# Mutating a nanobody against a CbrC family protein

The surface that the starting nanobody covered on the CbrC family protein of Hujiaoplasma nucleasis combined helices bearing phenylalanines and isoleucine with acidic side chains on a strand and a neighbouring helix.

Target sequence: MQKHFSTKKRYLTDDEKRKRAIEFNEFCLDIEKVDVEEFVKSDIFDETIELKCLDCGFQEEIDYDIVSECWDTFMSDYPVSYCLKCNTSDVVPLDVYNRLKK

Starting nanobody: QVQLVEYGGGSVQAGGYLRLSCVASGSFFSLYIVGWYRQAPGKERELVASINSGGITEYADSVKGRFTISRDNAKNTVYLQMNSLKPEDTAVYYCAARYSPRSSNTYWGQGTQVTVSS

Folding the sequences together gives this model.
Amino acid sequence: MQKHFSTKKRYLTDDEKRKRAIEFNEFCLDIEKVDVEEFVKSDIFDETIELKCLDCGFQEEIDYDIVSECWDTFMSDYPVSYCLKCNTSDVVPLDVYNRLKK
Amino acid sequence: QVQLVEYGGGSVQAGGYLRLSCVASGSFFSLYIVGWYRQAPGKERELVASINSGGITEYADSVKGRFTISRDNAKNTVYLQMNSLKPEDTAVYYCAARYSPRSSNTYWGQGTQVTVSS
């Protein structure tokens, strides 16, 4: 898939992964629990994306995994979401915002 | 990132009630698992209640039947209704949110003090 926007990544150490899995398992339902050592073996990083509202300019940094899960790639080449400040459906990645406003 | 602010703390006599609110900033808060934690002086922080994106809840044994967690996604807010309060419920209460262990850290509010006097 061709990306029209960028994300920020930070890779986790094994110790960070283990702590995260243990903390998640305390937090979640039993059916949602992950196997801690299998999680540590996986290639996991924190990834975020800057989003900005085309209408009001409100900007926020959001976890990319959740943005990508909500993204209907059939409907657009980039994520589009609601703006909490002005209740429009015009929030786009910052790279897209800059391209559209230039 | 998600920013969380707790409201509704205060002082109440034993047997009373309080309702805490966790108000979030962030476009996708409705998809996060949200939990209320508490920490009394000299004690470890403990999970009190949690609610997932589908509305399924869990409670610590010490609060079952007395506390109710709920969410209002239109308001980007999670509530903790605390009934039949006891002095041992006295603590700083924090809300926390996490989407998935793969994708994000846990986000924490600054906390709100709840004090229950006998």

All structures and binding outcomes here came from computed models of the interface, not from measurement. Residues are numbered sequentially along each chain, without an antibody scheme. Each variant was built on and compared with the incumbent, the best design up to that point.

## p.Arg102Tyr

The predicted effect of p.Arg102Tyr, in CDR3, was positive. Arginine had only brushed the target around Arg20, Phe39 and Ile44, whereas tyrosine settled against Phe39 and Ile44. An aromatic ring probably suited this hydrophobic patch better than a charged group. The variant became the incumbent.

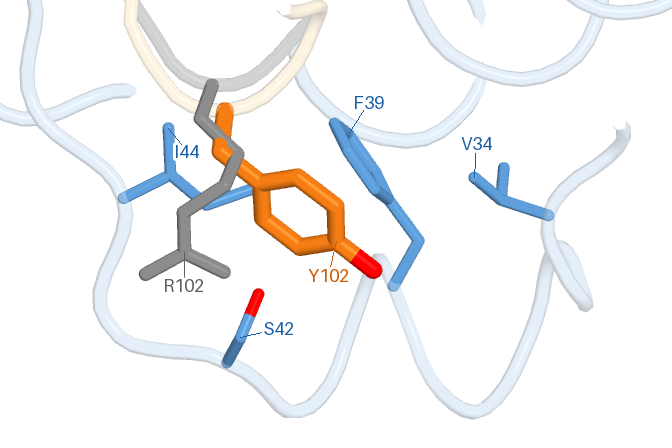
p.Arg102Tyr beside target Phe39, Ser42 and Ile44, with the old side chain gray, the new one orange and target residues blue. In every panel, a dashed line is a polar contact in that particular model; only those that persist from model to model count as bonds in the text.

## p.Asn105Tyr

Predicted affinity fell with p.Asn105Tyr in CDR3. A hydrogen bond to target Arg20 gave way to contact with Asp63, and the pose shifted. Despite new contacts elsewhere, binder Ser27 lost its bonds to target Glu60, and binder Tyr32 its bond to Asp63. The larger ring may have displaced the nanobody.

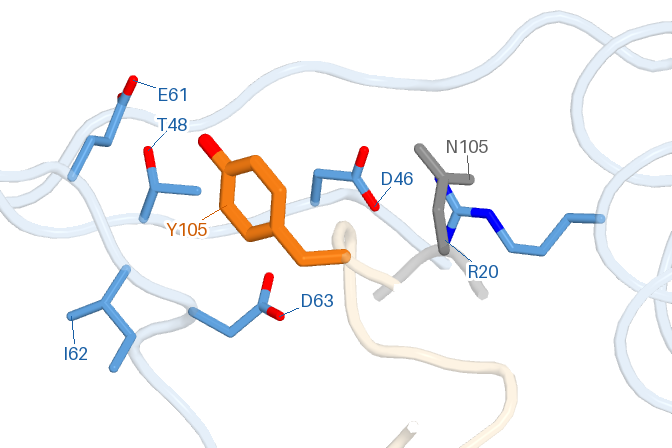
p.Asn105Tyr with target Arg20, Asp46 and Asp63.

## p.Tyr107His

The CDR3 mutation p.Tyr107His underperformed in silico. Histidine still hydrogen-bonded to target Asp63, and binder Ser103 gained a backbone bond to target Glu47, so the contacts did not explain the decline.

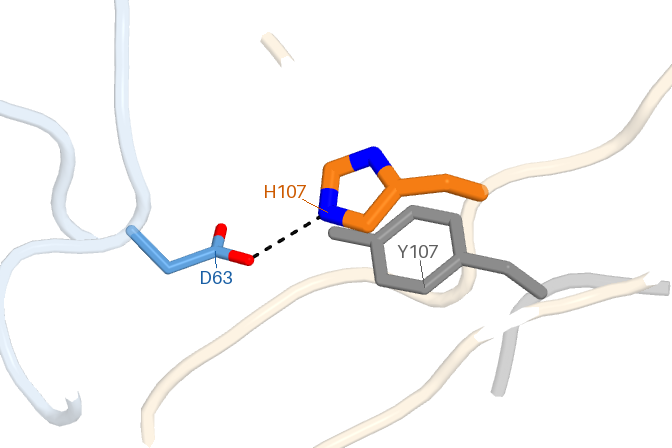
p.Tyr107His with target Asp63.

## p.Val34Met/p.Arg98Ala/p.Tyr99Arg/p.Thr106Ser

Together, p.Val34Met/p.Arg98Ala/p.Tyr99Arg/p.Thr106Ser were expected to reduce affinity. In CDR3, Arg99 formed salt bridges with target Asp65 and Glu69, but Ala98 gave up arginine's bridge to target Glu32 and rested on Phe27 instead of Phe24 and Cys28. Binder Met34 and Ser106 made only glancing contact, and binder Leu31 left target Ile66. No single mutation could be blamed.

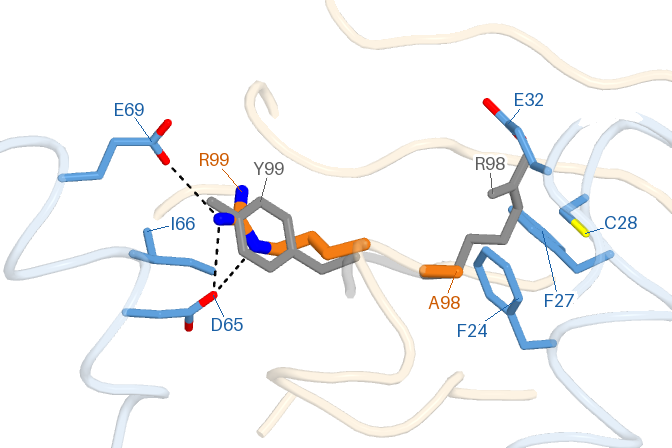
p.Tyr99Arg and p.Arg98Ala with target Phe24, Phe27, Glu32, Asp65 and Glu69.

## p.Ser103Arg

With p.Ser103Arg in CDR3, predicted affinity rose. Serine had hydrogen-bonded to target Asp65. Arginine lay along Phe45 and Asp65, reached the backbone of Asp43 with a hydrogen bond, and paired its own backbone with that of Glu47. Binder Tyr102 also gained a backbone bond to target Phe45, although binder Tyr99 lost its bond to Glu69. The long, basic side chain apparently helped fasten the loop to this acidic strand, and it was carried forward.

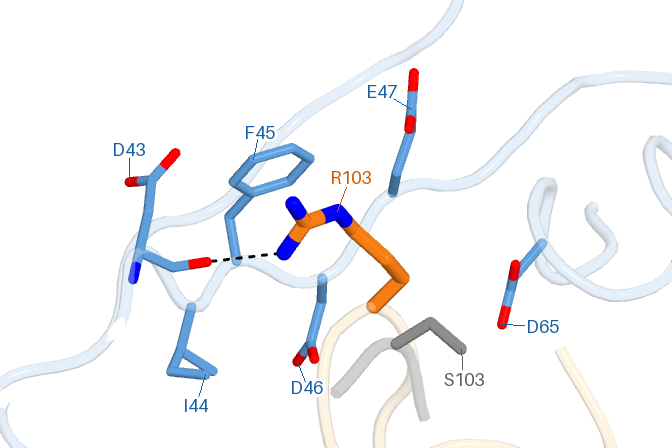
p.Ser103Arg with target Asp43, Phe45, Glu47 and Asp65.

## p.Arg103Tyr

The p.Arg103Tyr variant underperformed badly in silico. Tyrosine kept only the contact with target Asp65, and the backbone bond from binder Tyr102 to target Phe45 disappeared too. Size alone seemed no substitute for arginine's flexible reach and polar tip.

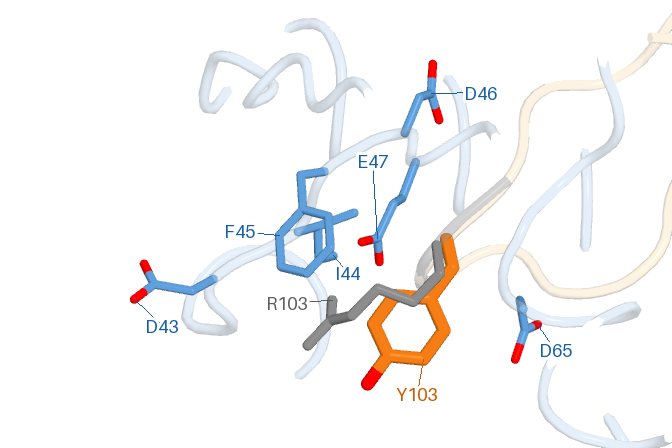
p.Arg103Tyr with target Asp43, Phe45, Glu47 and Asp65.

## p.Arg98Tyr/p.Tyr102Arg/p.Arg103Ser/p.Ser104Tyr

For p.Arg98Tyr/p.Tyr102Arg/p.Arg103Ser/p.Ser104Tyr, all in CDR3, the predicted effect was strongly negative. Reverting positions 102 and 103 removed the contact with target Phe39 and the bonds to Asp43, Phe45 and Glu47. Tyr98 met target Phe24 and Phe27 as arginine had. Tyr104 lost serine's backbone bond to target Arg20, which binder Ser103 took over. Undoing the earlier gains probably contributed, though the mutations could not be separated.

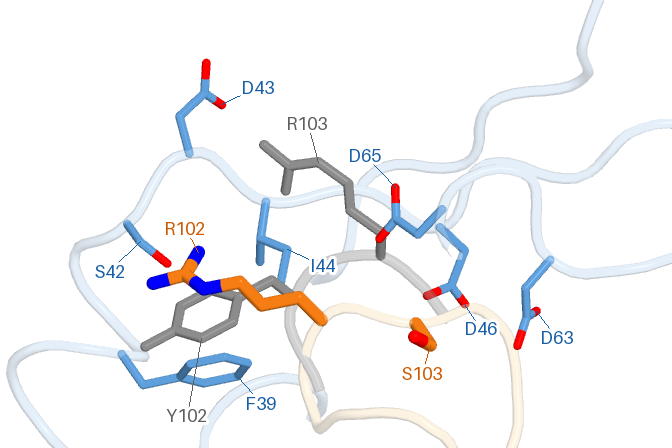
p.Tyr102Arg and p.Arg103Ser with target Phe39, Asp43, Ile44 and Asp65.

## p.Phe28Trp/p.Leu31Lys/p.Tyr32Gln/p.Ile56Arg

Predicted affinity dropped with p.Phe28Trp/p.Leu31Lys/p.Tyr32Gln/p.Ile56Arg. The three new CDR1 residues all still touched target Ile66, but Trp28 lost phenylalanine's contact with Cys70, and Gln32 lacked tyrosine's hydrogen bond to Asp63. Arg56 in CDR2 merely grazed target Leu29. Either loss might have mattered, and a restored bond from binder Tyr99 to target Glu69 did not compensate.

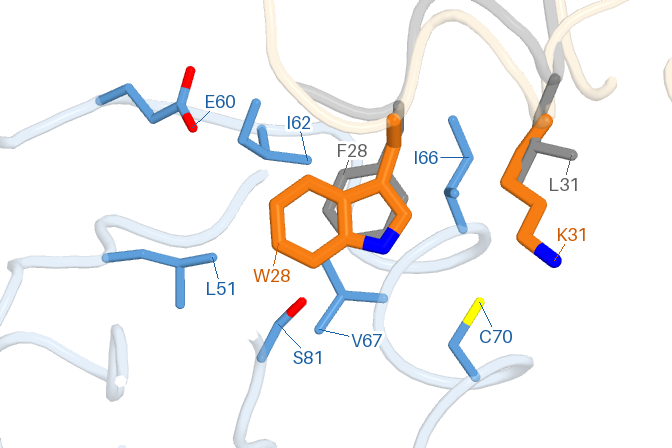
p.Phe28Trp and p.Leu31Lys with target Ile62, Ile66, Val67 and Cys70.

## p.Glu58Leu/p.Arg98Tyr/p.Ser104Leu/p.Thr106Asn

The combination p.Glu58Leu/p.Arg98Tyr/p.Ser104Leu/p.Thr106Asn was expected to reduce affinity sharply. The nanobody could not be placed reliably, so its new contacts were unknown. Previously, binder Arg98 had lain against target Phe24 and Phe27, and binder Ser104 between Arg20 and Asp63, while positions 58 and 106 were peripheral. Crowding at 104 was one possible cause.

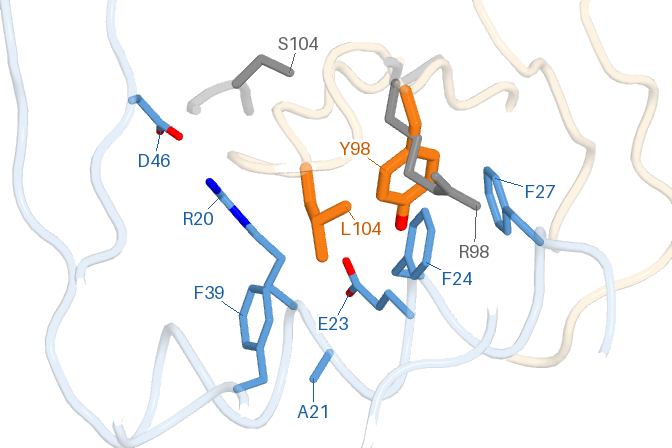
p.Ser104Leu and p.Arg98Tyr, laid onto the earlier design's pose, with target Arg20, Phe24 and Phe27.

## p.Pro101Arg

Predicted affinity fell steeply with p.Pro101Arg in CDR3. Proline had nestled against target Arg20, Phe24 and Phe39, with a backbone bond to Arg20, whereas arginine found no stable partner. Binder Tyr102 and Arg103 also lost their bonds to target Phe45 and Asp43. Proline probably both filled a hydrophobic site and shaped the loop.

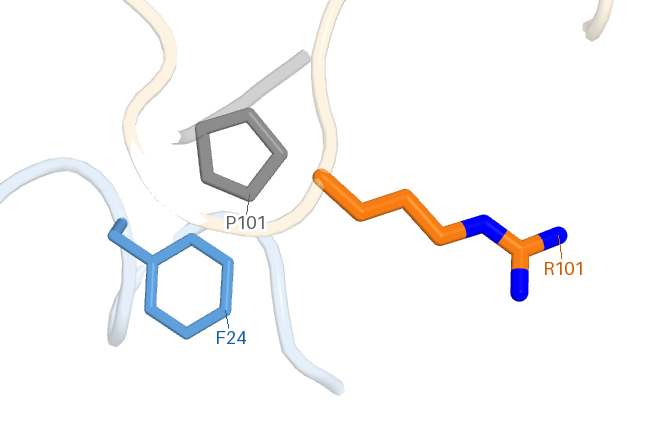
p.Pro101Arg with target Phe24, the old binder laid onto the new pose.

## p.Ser104Arg

The predicted effect of p.Ser104Arg in CDR3 was markedly negative. Serine had contacted target Asp63 and bonded through its backbone to Arg20. Arginine instead lay against Phe24, Val34 and Phe39, while binder Pro101 lost its hold on both phenylalanines and its bond to Arg20. The long side chain seemed not to fit serine's place without rearranging the loop.

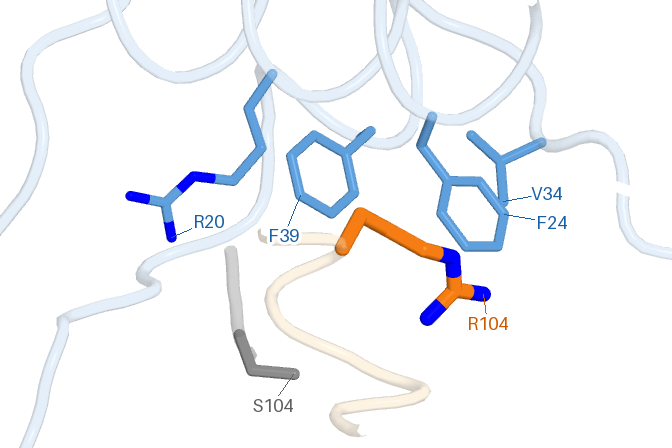
p.Ser104Arg with target Arg20, Phe24, Val34 and Phe39, the old binder laid onto the new pose.

## p.Gly26Ala/p.Leu31Asn/p.Gly35Asp/p.Ser100Asn

The p.Gly26Ala/p.Leu31Asn/p.Gly35Asp/p.Ser100Asn variant outperformed the incumbent in silico. In CDR3, Asn100 turned a faint contact with target Asp65 into a hydrogen bond. In CDR1, Asp35 pressed more closely on target Phe27, Asn31 kept leucine's contact with Ile66, and Ala26 remained marginal. Binder Phe28 and Tyr102 added contacts with target Ser81 and Ser42, respectively, while binder Arg98 drew away from Phe24. The new bond plausibly helped, but credit belonged to the set, and all four mutations were retained.

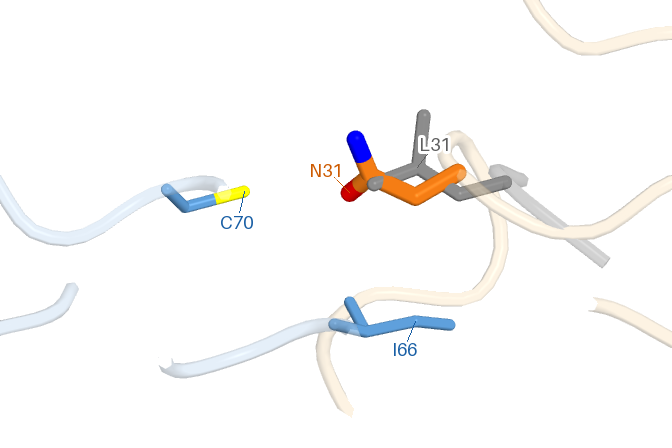
p.Leu31Asn with target Ile66 and Cys70.

## p.Arg103Tyr

On the new incumbent, p.Arg103Tyr was expected to reduce affinity greatly. This time tyrosine preserved the contacts with target Phe45 and Asp65 and the backbone pairing with Glu47, but again lacked the bond to Asp43. Binder Gln1 also lost its backbone bond to target Glu61. Both tyrosine variants thus pointed to arginine's charged, hydrogen-bonding tip as the likely advantage.

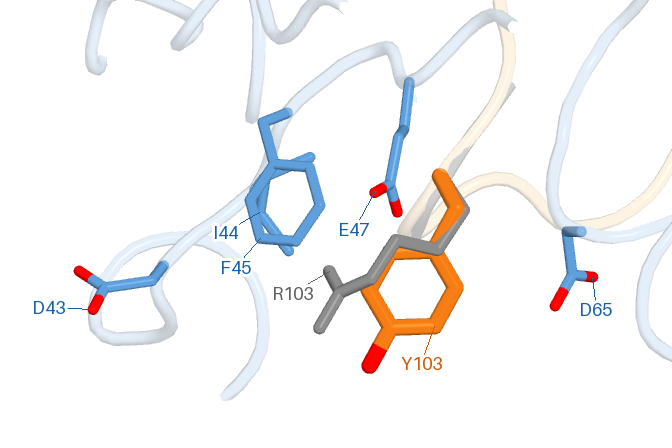
p.Arg103Tyr with target Asp43, Phe45, Glu47 and Asp65.

## p.Ser27His/p.Tyr32Leu/p.Glu58Met/p.Asn105Arg

A large fall in predicted affinity followed p.Ser27His/p.Tyr32Leu/p.Glu58Met/p.Asn105Arg. In CDR1, His27 hydrogen-bonded to target Glu60 and Ser81 and touched Ile62 and Leu84, but lost serine's backbone bond to Glu60. Binder Phe28 no longer met target Ile62, and Leu32 could not supply tyrosine's bond to Asp63. Binder Met58 moved closer to target Leu29, while binder Arg105 stayed peripheral. The added contacts may have come at the expense of better-placed ones.

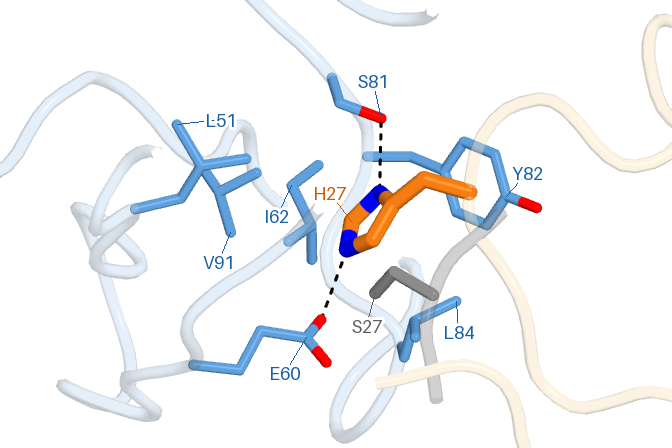
p.Ser27His with target Glu60, Ile62, Ser81 and Leu84.

## p.Arg98Ala

Predicted affinity was essentially unchanged by p.Arg98Ala in CDR3. By now arginine only skimmed target Phe24 and Phe27. Alanine rested against Phe27, which binder Ile33 also reached. The long side chain appeared dispensable in this background, but the incumbent stayed.

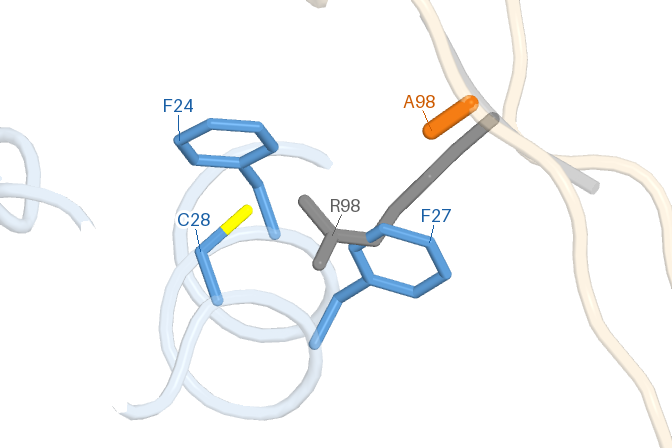
p.Arg98Ala with target Phe24, Phe27 and Cys28.

## p.Ser27Met/p.Asp35Asn/p.Tyr99Asp/p.Tyr107Phe

The predicted effect of p.Ser27Met/p.Asp35Asn/p.Tyr99Asp/p.Tyr107Phe was negative. Binder Met27 traded a side-chain bond to target Glu60 for contacts including Phe58, Ile62 and Val91, and binder Asn35 loosened from target Phe27. In CDR3, Asp99 replaced tyrosine's bond to target Glu69 with a negative charge near Asp65 and Glu69, Phe107 could not bond to Asp63, and Asn100 lost its bond to Asp65. Repulsion and missing hydrogen bonds were both plausible causes.

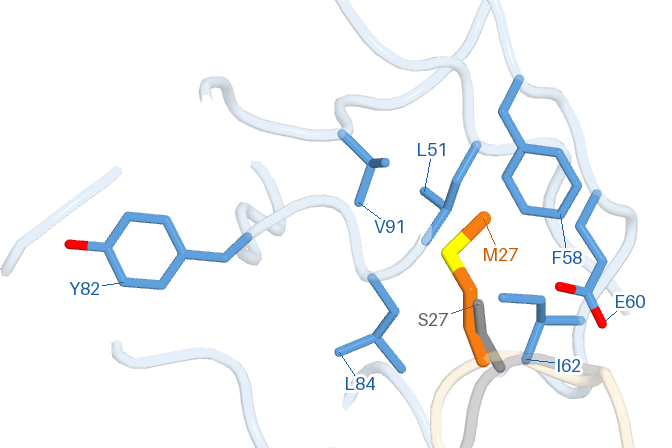
p.Ser27Met with target Phe58, Glu60, Ile62 and Val91.

## p.Ala26Thr/p.Phe28Ser/p.Tyr32His/p.Ser104Tyr

With p.Ala26Thr/p.Phe28Ser/p.Tyr32His/p.Ser104Tyr, the nanobody underperformed severely in silico. No trustworthy binding arrangement emerged. The set removed the binder ring that had covered target Ile62, Ile66, Val67 and Cys70, replaced a tyrosine bonded to Asp63, and enlarged binder position 104. Any of these might have contributed.

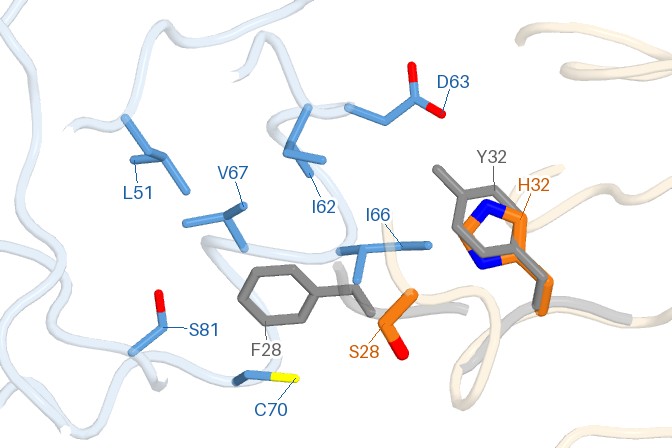
p.Phe28Ser and p.Tyr32His, laid onto the earlier design's pose, with target Ile62, Asp63, Ile66 and Cys70.

## p.Thr106Asp

Predicted affinity declined substantially with p.Thr106Asp in CDR3. Neither residue made lasting contact with the target, so the contacts offered no explanation. An altered loop shape or repulsion from the acidic surface remained conjecture.

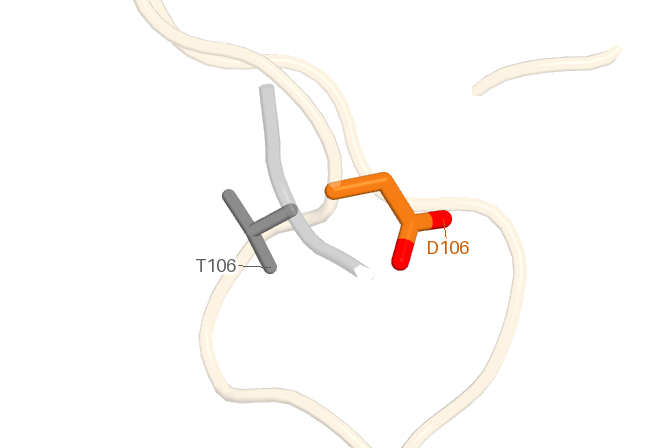
p.Thr106Asp, the old binder laid onto the new pose, with no target residue close enough to draw.

## p.Ser104Arg

In this background, p.Ser104Arg had a strongly negative predicted effect. Arginine formed salt bridges with target Asp63 and Asp65 and touched Ile66, but serine's backbone bond to Arg20 was again absent. Complementary charge apparently could not make up for losing the small residue's fit.

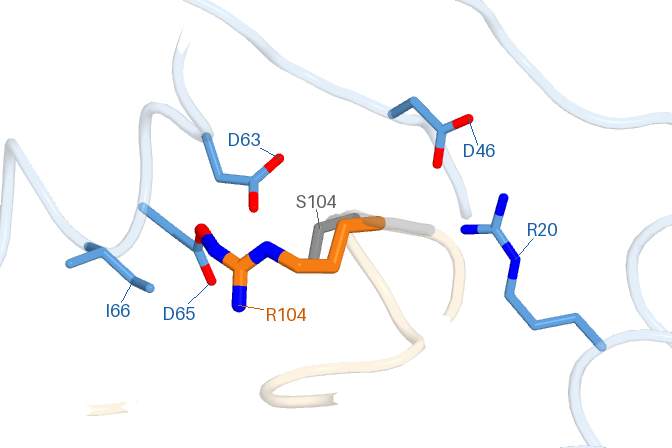
p.Ser104Arg with target Arg20, Asp63, Asp65 and Ile66.

## The final design and what the target favored

The best design carried p.Gly26Ala/p.Leu31Asn/p.Gly35Asp/p.Ser100Asn/p.Tyr102 in place of arginine together with p.Ser103Arg. It far outperformed the starting nanobody in silico, and its interface was modelled with confidence.

Final sequence: QVQLVEYGGGSVQAGGYLRLSCVASASFFSNYIVDWYRQAPGKERELVASINSGGITEYADSVKGRFTISRDNAKNTVYLQMNSLKPEDTAVYYCAARYNPYRSNTYWGQGTQVTVSS

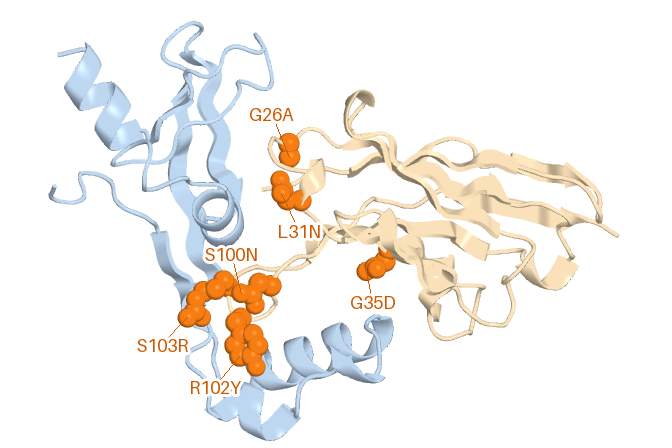
The final complex, with the target pale blue, the binder pale orange and side chains differing from the start as orange spheres.

The predictions favored a CDR3 fitted closely to the target's hydrophobic patch and adjacent strand. That meant proline at binder position 101 against target Phe24 and Phe39, tyrosine at 102 against Phe39 and Ile44, and arginine at 103 reaching Asp43, with the loop backbone bonded to Phe45 and Glu47. Small serine suited binder position 104, beside target Arg20.

Around the target's Ile66 helix, the favored design used binder Phe28 for hydrophobic cover and neutral hydrogen-bond donors for the acids: binder Tyr32 and Tyr107 for target Asp63, Asn100 for Asp65, and Tyr99 for Glu69. Binder Ser27 held target Glu60. Apart from position 107, support for these choices came from combined mutations and was less certain. Binder position 98 tolerated alanine.

The predictions argued against bulk at binder position 104, arginine at 101, tyrosine at 103 or 105, histidine at 107, and aspartate at 106 and possibly 99. New salt bridges did not raise predicted affinity when they came with the loss of existing contacts.